# Reshaping an antibody interface on Cmr5

Let's begin with the surface our antibody covers. It lies on Cmr5, a protein of the CRISPR type III-B system from Thermococcaceae, and it is largely helical, with charged side chains beside an aromatic and hydrophobic patch.

Here is the target: MGLRSLEQERAKFAYDCVSEVRRSGEETQKRYVSYVKSAPALILTNGLGQALAFYLSKMGNGGELEHSAINPEVFEEGEKRAYAFLYSHITGWLAEKMTGGKDPLKVYMEGDSMTAIAITEEALALLNWLKRFGDAMLKKDKNGEG

And here is the starting Fv: VH: EVQLEQSGAELMKPGASVKISCKATGYTLSKDIIEWIKQRPGHSLEWIGEILGDPRFTYYNEKVKGKVTFTADASSNTAYMQLSSLTSEDSAVYYCARNYSPLSYWGQGTTLTVSS VL: DIELTQSPATLSVTPGDSVSLSCRASQSVIYRLHWYQQKSHESPRLLIKYAVVRASGIPSRFSGSGSGTDFTLSINSVETEDFGVYFCQQTQDKPRTFGGGTKLDIK

Predicted starting complex, target first:
Amino acid sequence: MGLRSLEQERAKFAYDCVSEVRRSGEETQKRYVSYVKSAPALILTNGLGQALAFYLSKMGNGGELEHSAINPEVFEEGEKRAYAFLYSHITGWLAEKMTGGKDPLKVYMEGDSMTAIAITEEALALLNWLKRFGDAMLKKDKNGEG
Amino acid sequence: EVQLEQSGAELMKPGASVKISCKATGYTLSKDIIEWIKQRPGHSLEWIGEILGDPRFTYYNEKVKGKVTFTADASSNTAYMQLSSLTSEDSAVYYCARNYSPLSYWGQGTTLTVSS
Amino acid sequence: DIELTQSPATLSVTPGDSVSLSCRASQSVIYRLHWYQQKSHESPRLLIKYAVVRASGIPSRFSGSGSGTDFTLSINSVETEDFGVYFCQQTQDKPRTFGGGTKLDIK
């Protein structure tokens, strides 16, 4: 598949991801937009593994977390659901495109530095599209227009 | 409240084109995805595709490539689906639906009959 | 395309019975599986979204379960207004696809 095809697939996946978030309440949407916007800095400063682990910790102690089974819709509205969406969107894309269906967090932690760099670059590329679609389609803080 | 009102039934000849409308009330249509669904008698529901008005994005089922065109008009708050080169296989009820949760708001359906 | 196979095709029950409807996907849809009800001469109505979450206004006798490839819609104590056709839909991949339906008939 060519470079333009991958960029187009990335955009299509991001569009679907954001479309899922817009079905949740305004608090979830506002939090998701905020978290997507801050995610690149968190990843570049602390690494993708620590960013993903941080998102897992924010979902709370009440859920069991499995690579293929994080369903954002079962988390309460607001911060927890927004983090669940962001985590599932990043790891879902990485599992499909980079890790052959294996848990991306485990692959990141157990792989060499070249693997970690490749996975990180792909996560950042997806986040760029998530940010653009989030800005276009979701409710944001201080957006008082109805 | 939120409603999707579709245009009325159409009786068409093979080879013609038809344009089905879906007018939204209760929300700004261009801010949500509108999906189009076909249901033939004796068949299940078939996803035709979707349109987001702002930003403009469209996606068509490959099975309808070249037959279907989606448009939307923000000033009238209306989405449209045009079908071209009609055949008897196009006879069906066509629904528009707002992708909100996921397909929680459906139009009443538009019956299209194509006969010679 | 992801194929959804619903079973049984028809289910005849007496009001008050509890029933389970099956939807099986040809490949994993994780949790992106939704259930709709369609009564005669009506548009489909969303019942369960994302495998397990009841849509707004849906009675608690409806519930969904499953993940991956195997999903179930359960109706505890069927009421006369529940008769109709039930469809599952997946949104994991495009094209979005529907199952063939299960008709719930009065016995």

Every structure and every effect on binding here is a computational prediction, with nothing measured. Numbering runs sequentially along each chain. Antibody residues carry VH or VL, and unlabelled residues belong to Cmr5.

At the outset, VH CDR-H2 covers Tyr15, Phe133, Ala136 and Met137. VH Asp32 pairs with Arg22, basic VL residues meet Asp16 and Glu20, and VL tyrosines reach the stretch from Ile70 to Glu73. We compare each variant with the parent, the best design so far.

## VH glutamate 50 to arginine and serine 101 to threonine

With these two swaps, the modelled interface deteriorates sharply. VH Glu50, in CDR-H2, hydrogen-bonds to Tyr15 despite the nearby negative charge of Asp16, while VH Ser101, in CDR-H3, grazes Arg23. Arginine looks like a natural partner for Asp16, yet the variant has no reliable pose. We can't tell which swap is responsible, and neither is kept.

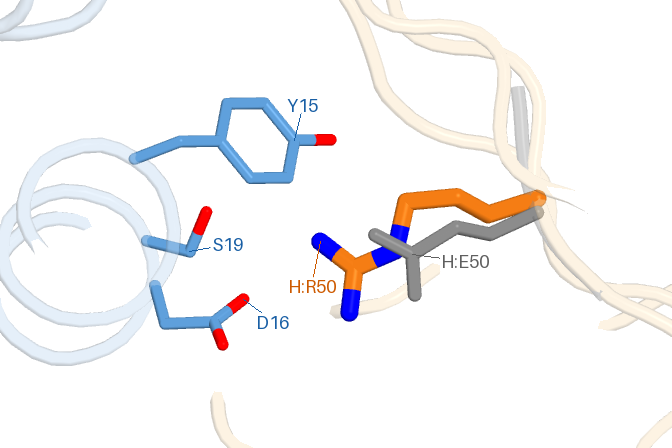
VH glutamate 50 to arginine, overlaid on the parent's pose near Tyr15, Asp16 and Ser19, with the old side chain gray, the new one orange and target residues blue. The close-ups each come from a single predicted structure, whose polar contacts are dashed; the text counts only contacts that most of the models share.

## VL isoleucine 30 to tyrosine

Predicted binding is stronger. In CDR-L1, the isoleucine only brushes Ser68, whereas tyrosine rests against it, presumably because the larger ring spans the gap. VH Pro55 also picks up Met137. This becomes the parent.

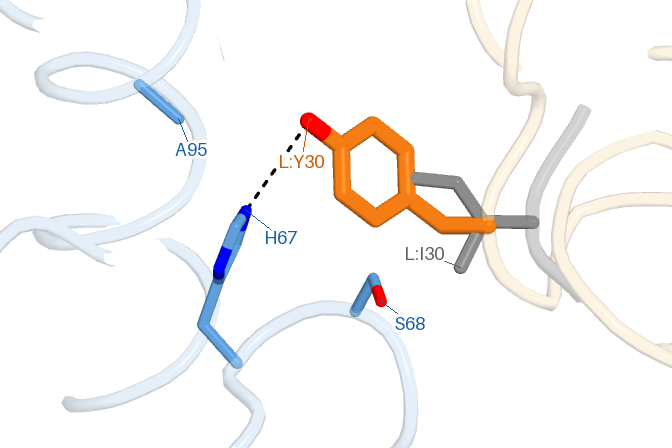
VL isoleucine 30 to tyrosine, with His67, Ser68 and Ala95.

## VL tyrosine 30 to aspartate

Here predicted binding is weaker. The short, charged aspartate just skims Ser68 and Ala69, and VH Phe57 loses Met137. All three residues tried here suggest that reaching Ser68 with a broad surface matters. Tyrosine stays.

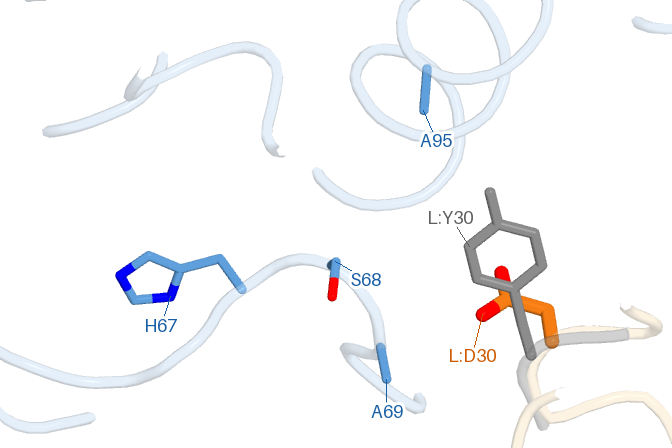
VL tyrosine 30 to aspartate, with His67, Ser68, Ala69 and Ala95.

## VH proline 55 to glutamine

The modelled interface deteriorates. This CDR-H2 proline sits against Ala136 and Met137, but glutamine finds no lasting contact. The pose shifts, and VH Leu52 and VH Phe57 each lose a partner. A compact nonpolar ring probably suits this patch better than a flexible amide, so we keep proline.

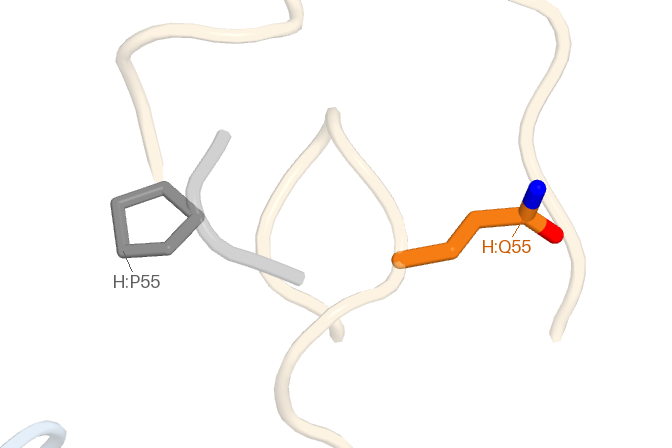
VH proline 55 to glutamine, with the parent overlaid on the new pose and no target residue near enough to draw.

## VL threonine 91 to valine

This swap makes predicted binding stronger. Neither residue at this CDR-L3 position holds a contact with Cmr5, so the effect is probably indirect. Replacing a hydroxyl with a methyl comes with a shift in pose: VH Ile33 gains Ser19 and VH Glu35 forms a salt bridge with Arg23, while VH Pro55 leaves Met137. We carry valine forward.

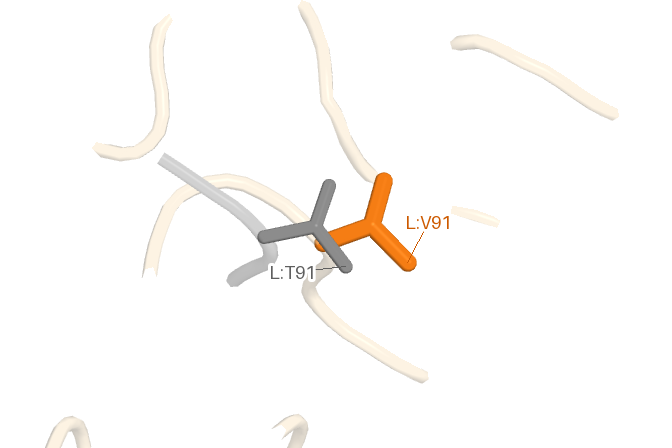
VL threonine 91 to valine, with no target residue near enough to draw.

## VH tyrosine 100 to threonine

The variant's predicted binding is weaker. In CDR-H3, the tyrosine lies against Arg22 and Arg23, and threonine retains only a glancing touch on Arg23. Aromatic rings make good surfaces for arginine side chains, which a small threonine probably cannot match. The parent stands.

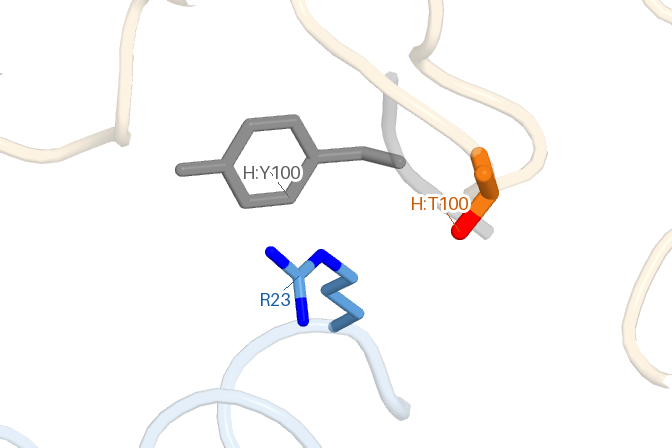
VH tyrosine 100 to threonine near Arg23, with the parent overlaid on the new pose.

## VH asparagine 99 to tyrosine

Predicted binding is essentially unchanged. One position earlier in CDR-H3, the asparagine's backbone hydrogen-bonds to Arg23. Tyrosine gives up that bond and packs against the same arginine, apparently an even trade. We stay with asparagine.

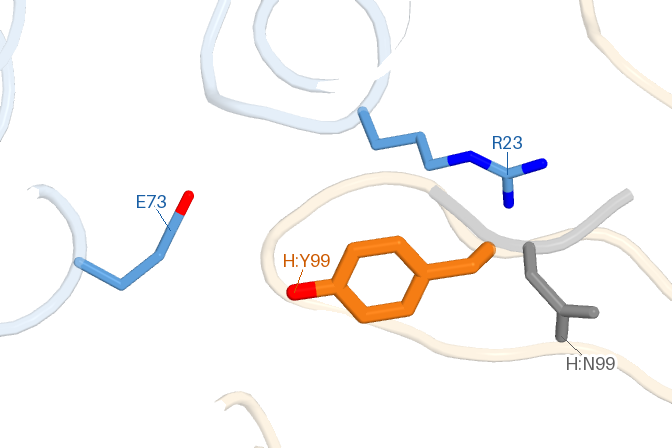
VH asparagine 99 to tyrosine, with Arg23 and Glu73.

## VH glutamate 50 to isoleucine

The modelled interface deteriorates badly. Isoleucine cannot make the glutamate's hydrogen bond to Tyr15, and no dependable pose emerges. Both variants lacking this glutamate lose their pose, and this one has no second swap to blame. I infer that an acceptor for the Tyr15 hydroxyl helps anchor the complex. Glutamate remains.

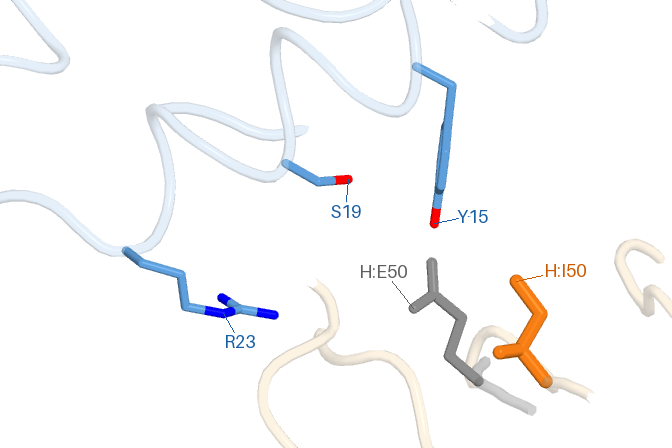
VH glutamate 50 to isoleucine, with Tyr15, Ser19 and Arg23.

## VH leucine 52 to phenylalanine

Now the modelled interface improves. Both side chains at this CDR-H2 position touch Met137, but an aromatic face is often a good partner for methionine and may fit more snugly. VH Ile33 also gains Arg23. Phenylalanine joins the parent.

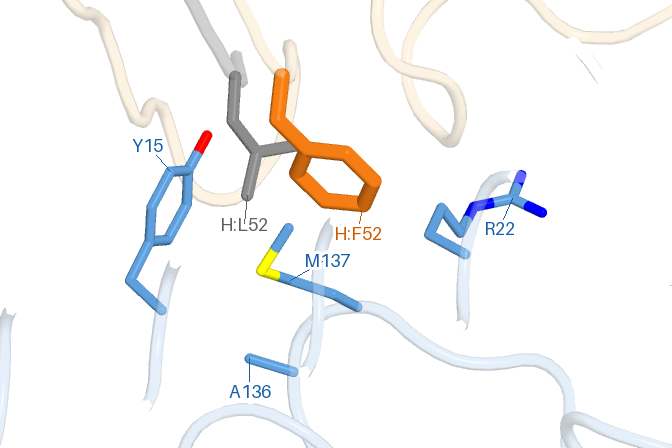
VH leucine 52 to phenylalanine, with Tyr15, Arg22, Ala136 and Met137.

## VH isoleucine 33 to leucine and VL tyrosine 31 to histidine

Together, these give stronger predicted binding. Curiously, both positions make less contact. In CDR-H1, isoleucine packs against Ser19, Arg22, Arg23 and Met137, while leucine only grazes the target. In CDR-L1, histidine keeps Asn71 but gives up the tyrosine's packing on Ile70 and Pro72 and its hydrogen bond to Glu20.

Now look at CDR-H3. VH Tyr100 gains Ser19 and a backbone hydrogen bond to Arg22, and VH Pro102 reaches Ser24, although VH Glu35 and VH Glu50 lose salt bridges to Arg23. Perhaps that loop settles better. We can't divide the credit, and both swaps go forward.

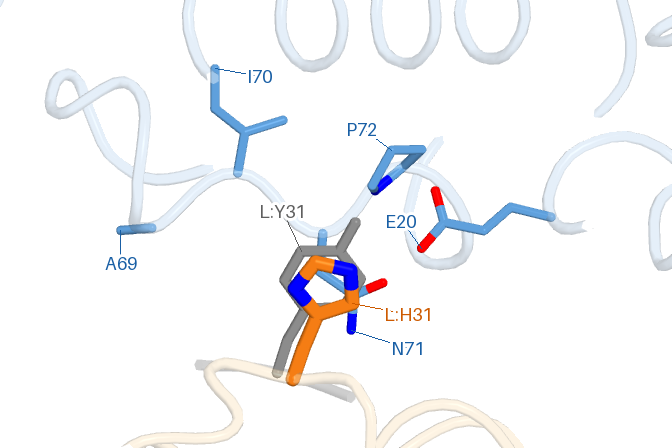
VL tyrosine 31 to histidine, with Glu20, Ile70, Asn71 and Pro72.

## VH asparagine 99 to leucine

Predicted binding is much weaker. Leucine loses the backbone hydrogen bond to Arg23 and, unlike tyrosine in the earlier parent, offers little packing in return. Next door, VH Tyr100 loses Ser19 and its bond to Arg22. This position seems to need a real hold on Arg23, so asparagine stays.

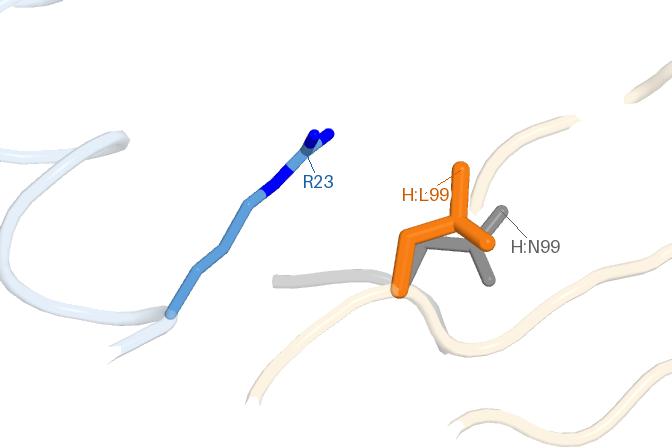
VH asparagine 99 to leucine, with Arg23.

## VH lysine 31 to glutamate and asparagine 99 to leucine

The modelled interface deteriorates steeply. In CDR-H1, VH Glu31 keeps the lysine's backbone hydrogen bond to Arg22 and adds a salt bridge with Lys139. But VH Leu99 again hardly meets Arg23, and CDR-H3 loses contacts with Ser19, Arg22 and Ser24. Leucine is already costly alone, so we can't yet judge the glutamate. We keep neither.

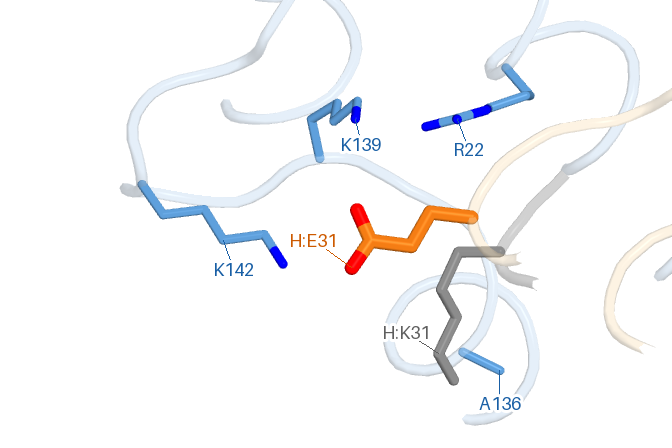
VH lysine 31 to glutamate, with Arg22, Ala136, Lys139 and Lys142.

## VH lysine 31 to glutamate and threonine 58 to isoleucine

This pair leaves predicted binding far weaker. VH position 58, in CDR-H2, has no stable target contact with either residue. VH Glu31 again pairs with Lys139, and the same CDR-H3 contacts disappear, this time with VH Asn99 in place. The parent is unchanged.

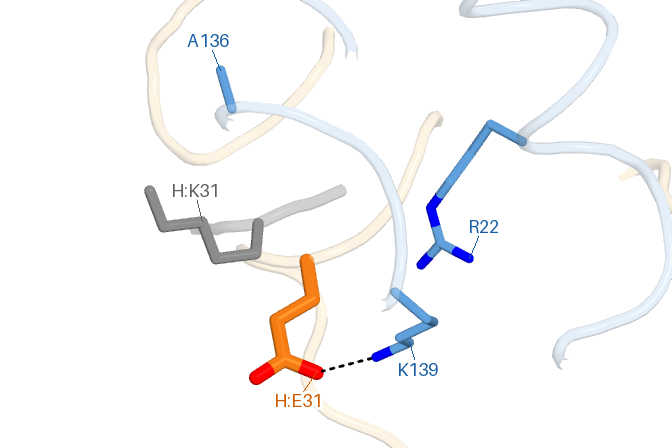
VH lysine 31 to glutamate, with Arg22, Ala136 and Lys139.

## VH lysine 31 to glutamate

On its own, this swap makes predicted binding much weaker. The backbone bond to Arg22 survives, but no bridge to Lys139 appears. VH Pro102 loses Ser24, as in both paired variants, and VL His34 loses its hydrogen bond and packing with Arg23. So glutamate is enough to do the damage, though its own contacts don't explain why. Lysine stays.

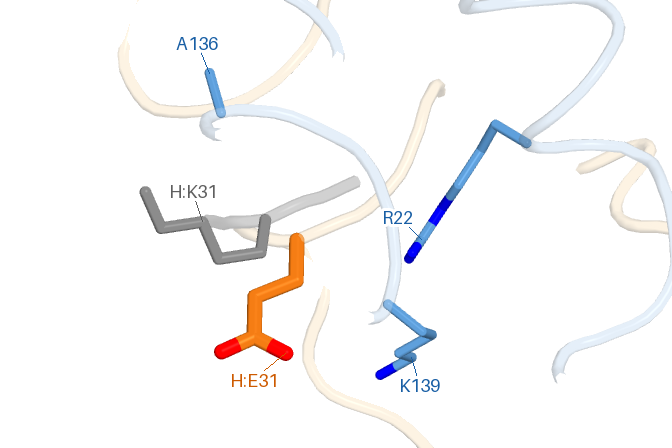
The single swap of VH lysine 31 to glutamate, with Arg22, Ala136 and Lys139.

## VH serine 101 to glycine

The modelled interface deteriorates markedly. Serine only brushes Arg22 and Arg23, and glycine actually adds a backbone-to-backbone hydrogen bond with Arg23. However, VH Asn99 and VH Tyr100 lose their backbone bonds to the arginines, and VH Tyr100 leaves Ser19. Glycine's flexibility may let the loop slip out of shape. We keep serine.

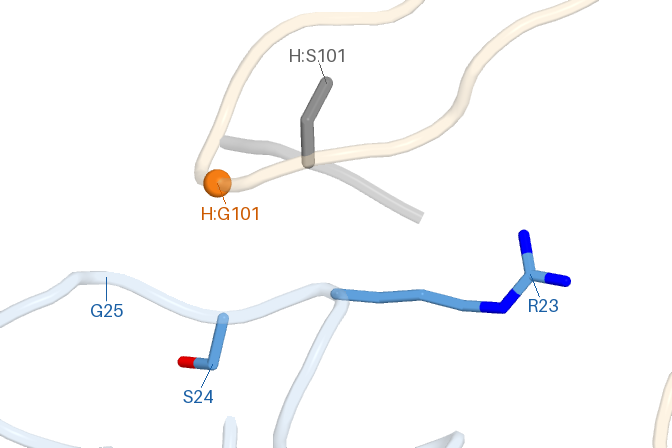
VH serine 101 to glycine near Arg23, Ser24 and Gly25, with the parent overlaid on the new pose.

## What Cmr5 asks of a binder

The best design carries VH Leu33 and Phe52, together with VL Tyr30, His31 and Val91. Its modelled pose is confident, and its predicted binding is far stronger than at the start.

Here is its sequence: VH: EVQLEQSGAELMKPGASVKISCKATGYTLSKDLIEWIKQRPGHSLEWIGEIFGDPRFTYYNEKVKGKVTFTADASSNTAYMQLSSLTSEDSAVYYCARNYSPLSYWGQGTTLTVSS VL: DIELTQSPATLSVTPGDSVSLSCRASQSVYHRLHWYQQKSHESPRLLIKYAVVRASGIPSRFSGSGSGTDFTLSINSVETEDFGVYFCQQVQDKPRTFGGGTKLDIK

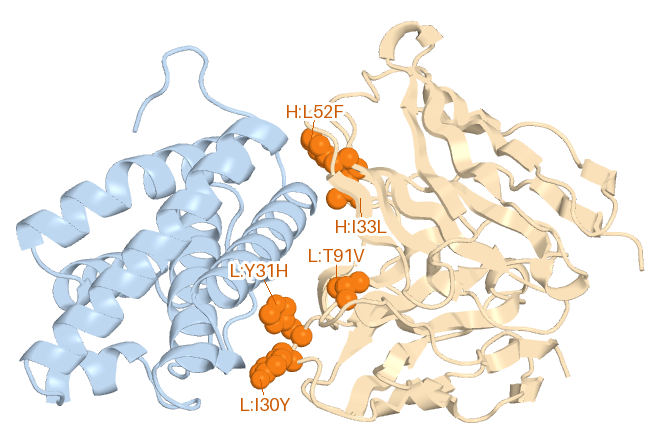
The final complex, with Cmr5 pale blue, the antibody pale orange and side chains that differ from the start as orange spheres.

So what do the predictions favor? Around Tyr15, Phe133, Ala136 and Met137, they favor rings: VH Phe52, Pro55, Phe57 and Tyr59, with VH Glu50 accepting the hydrogen bond from Tyr15. Around Arg22 and Arg23, they favor a well-seated CDR-H3, with a backbone bond from VH Asn99, an aromatic at VH 100 and serine at VH 101. At the edge, they favor a broad side chain at VL 30 reaching Ser68, and away from direct contact, valine at VL 91.

The final model also pairs VH Asp32 with Arg22, VL Lys94 and Arg96 with Asp16, VL Arg32 with Glu20, and VL Lys49 with Glu73, while VL His34 and Tyr50 hold Arg23. No swap tests those positions.

The predictions argue against replacing VH Glu50, against shrinking VH Tyr100 or VL Tyr30, and against glutamate at VH 31, glutamine at VH 55, leucine at VH 99 or glycine at VH 101. Above all, avoid judging a swap by one new salt bridge or hydrogen bond. Check what happens to CDR-H3's hold on the stretch from Ser19 to Ser24.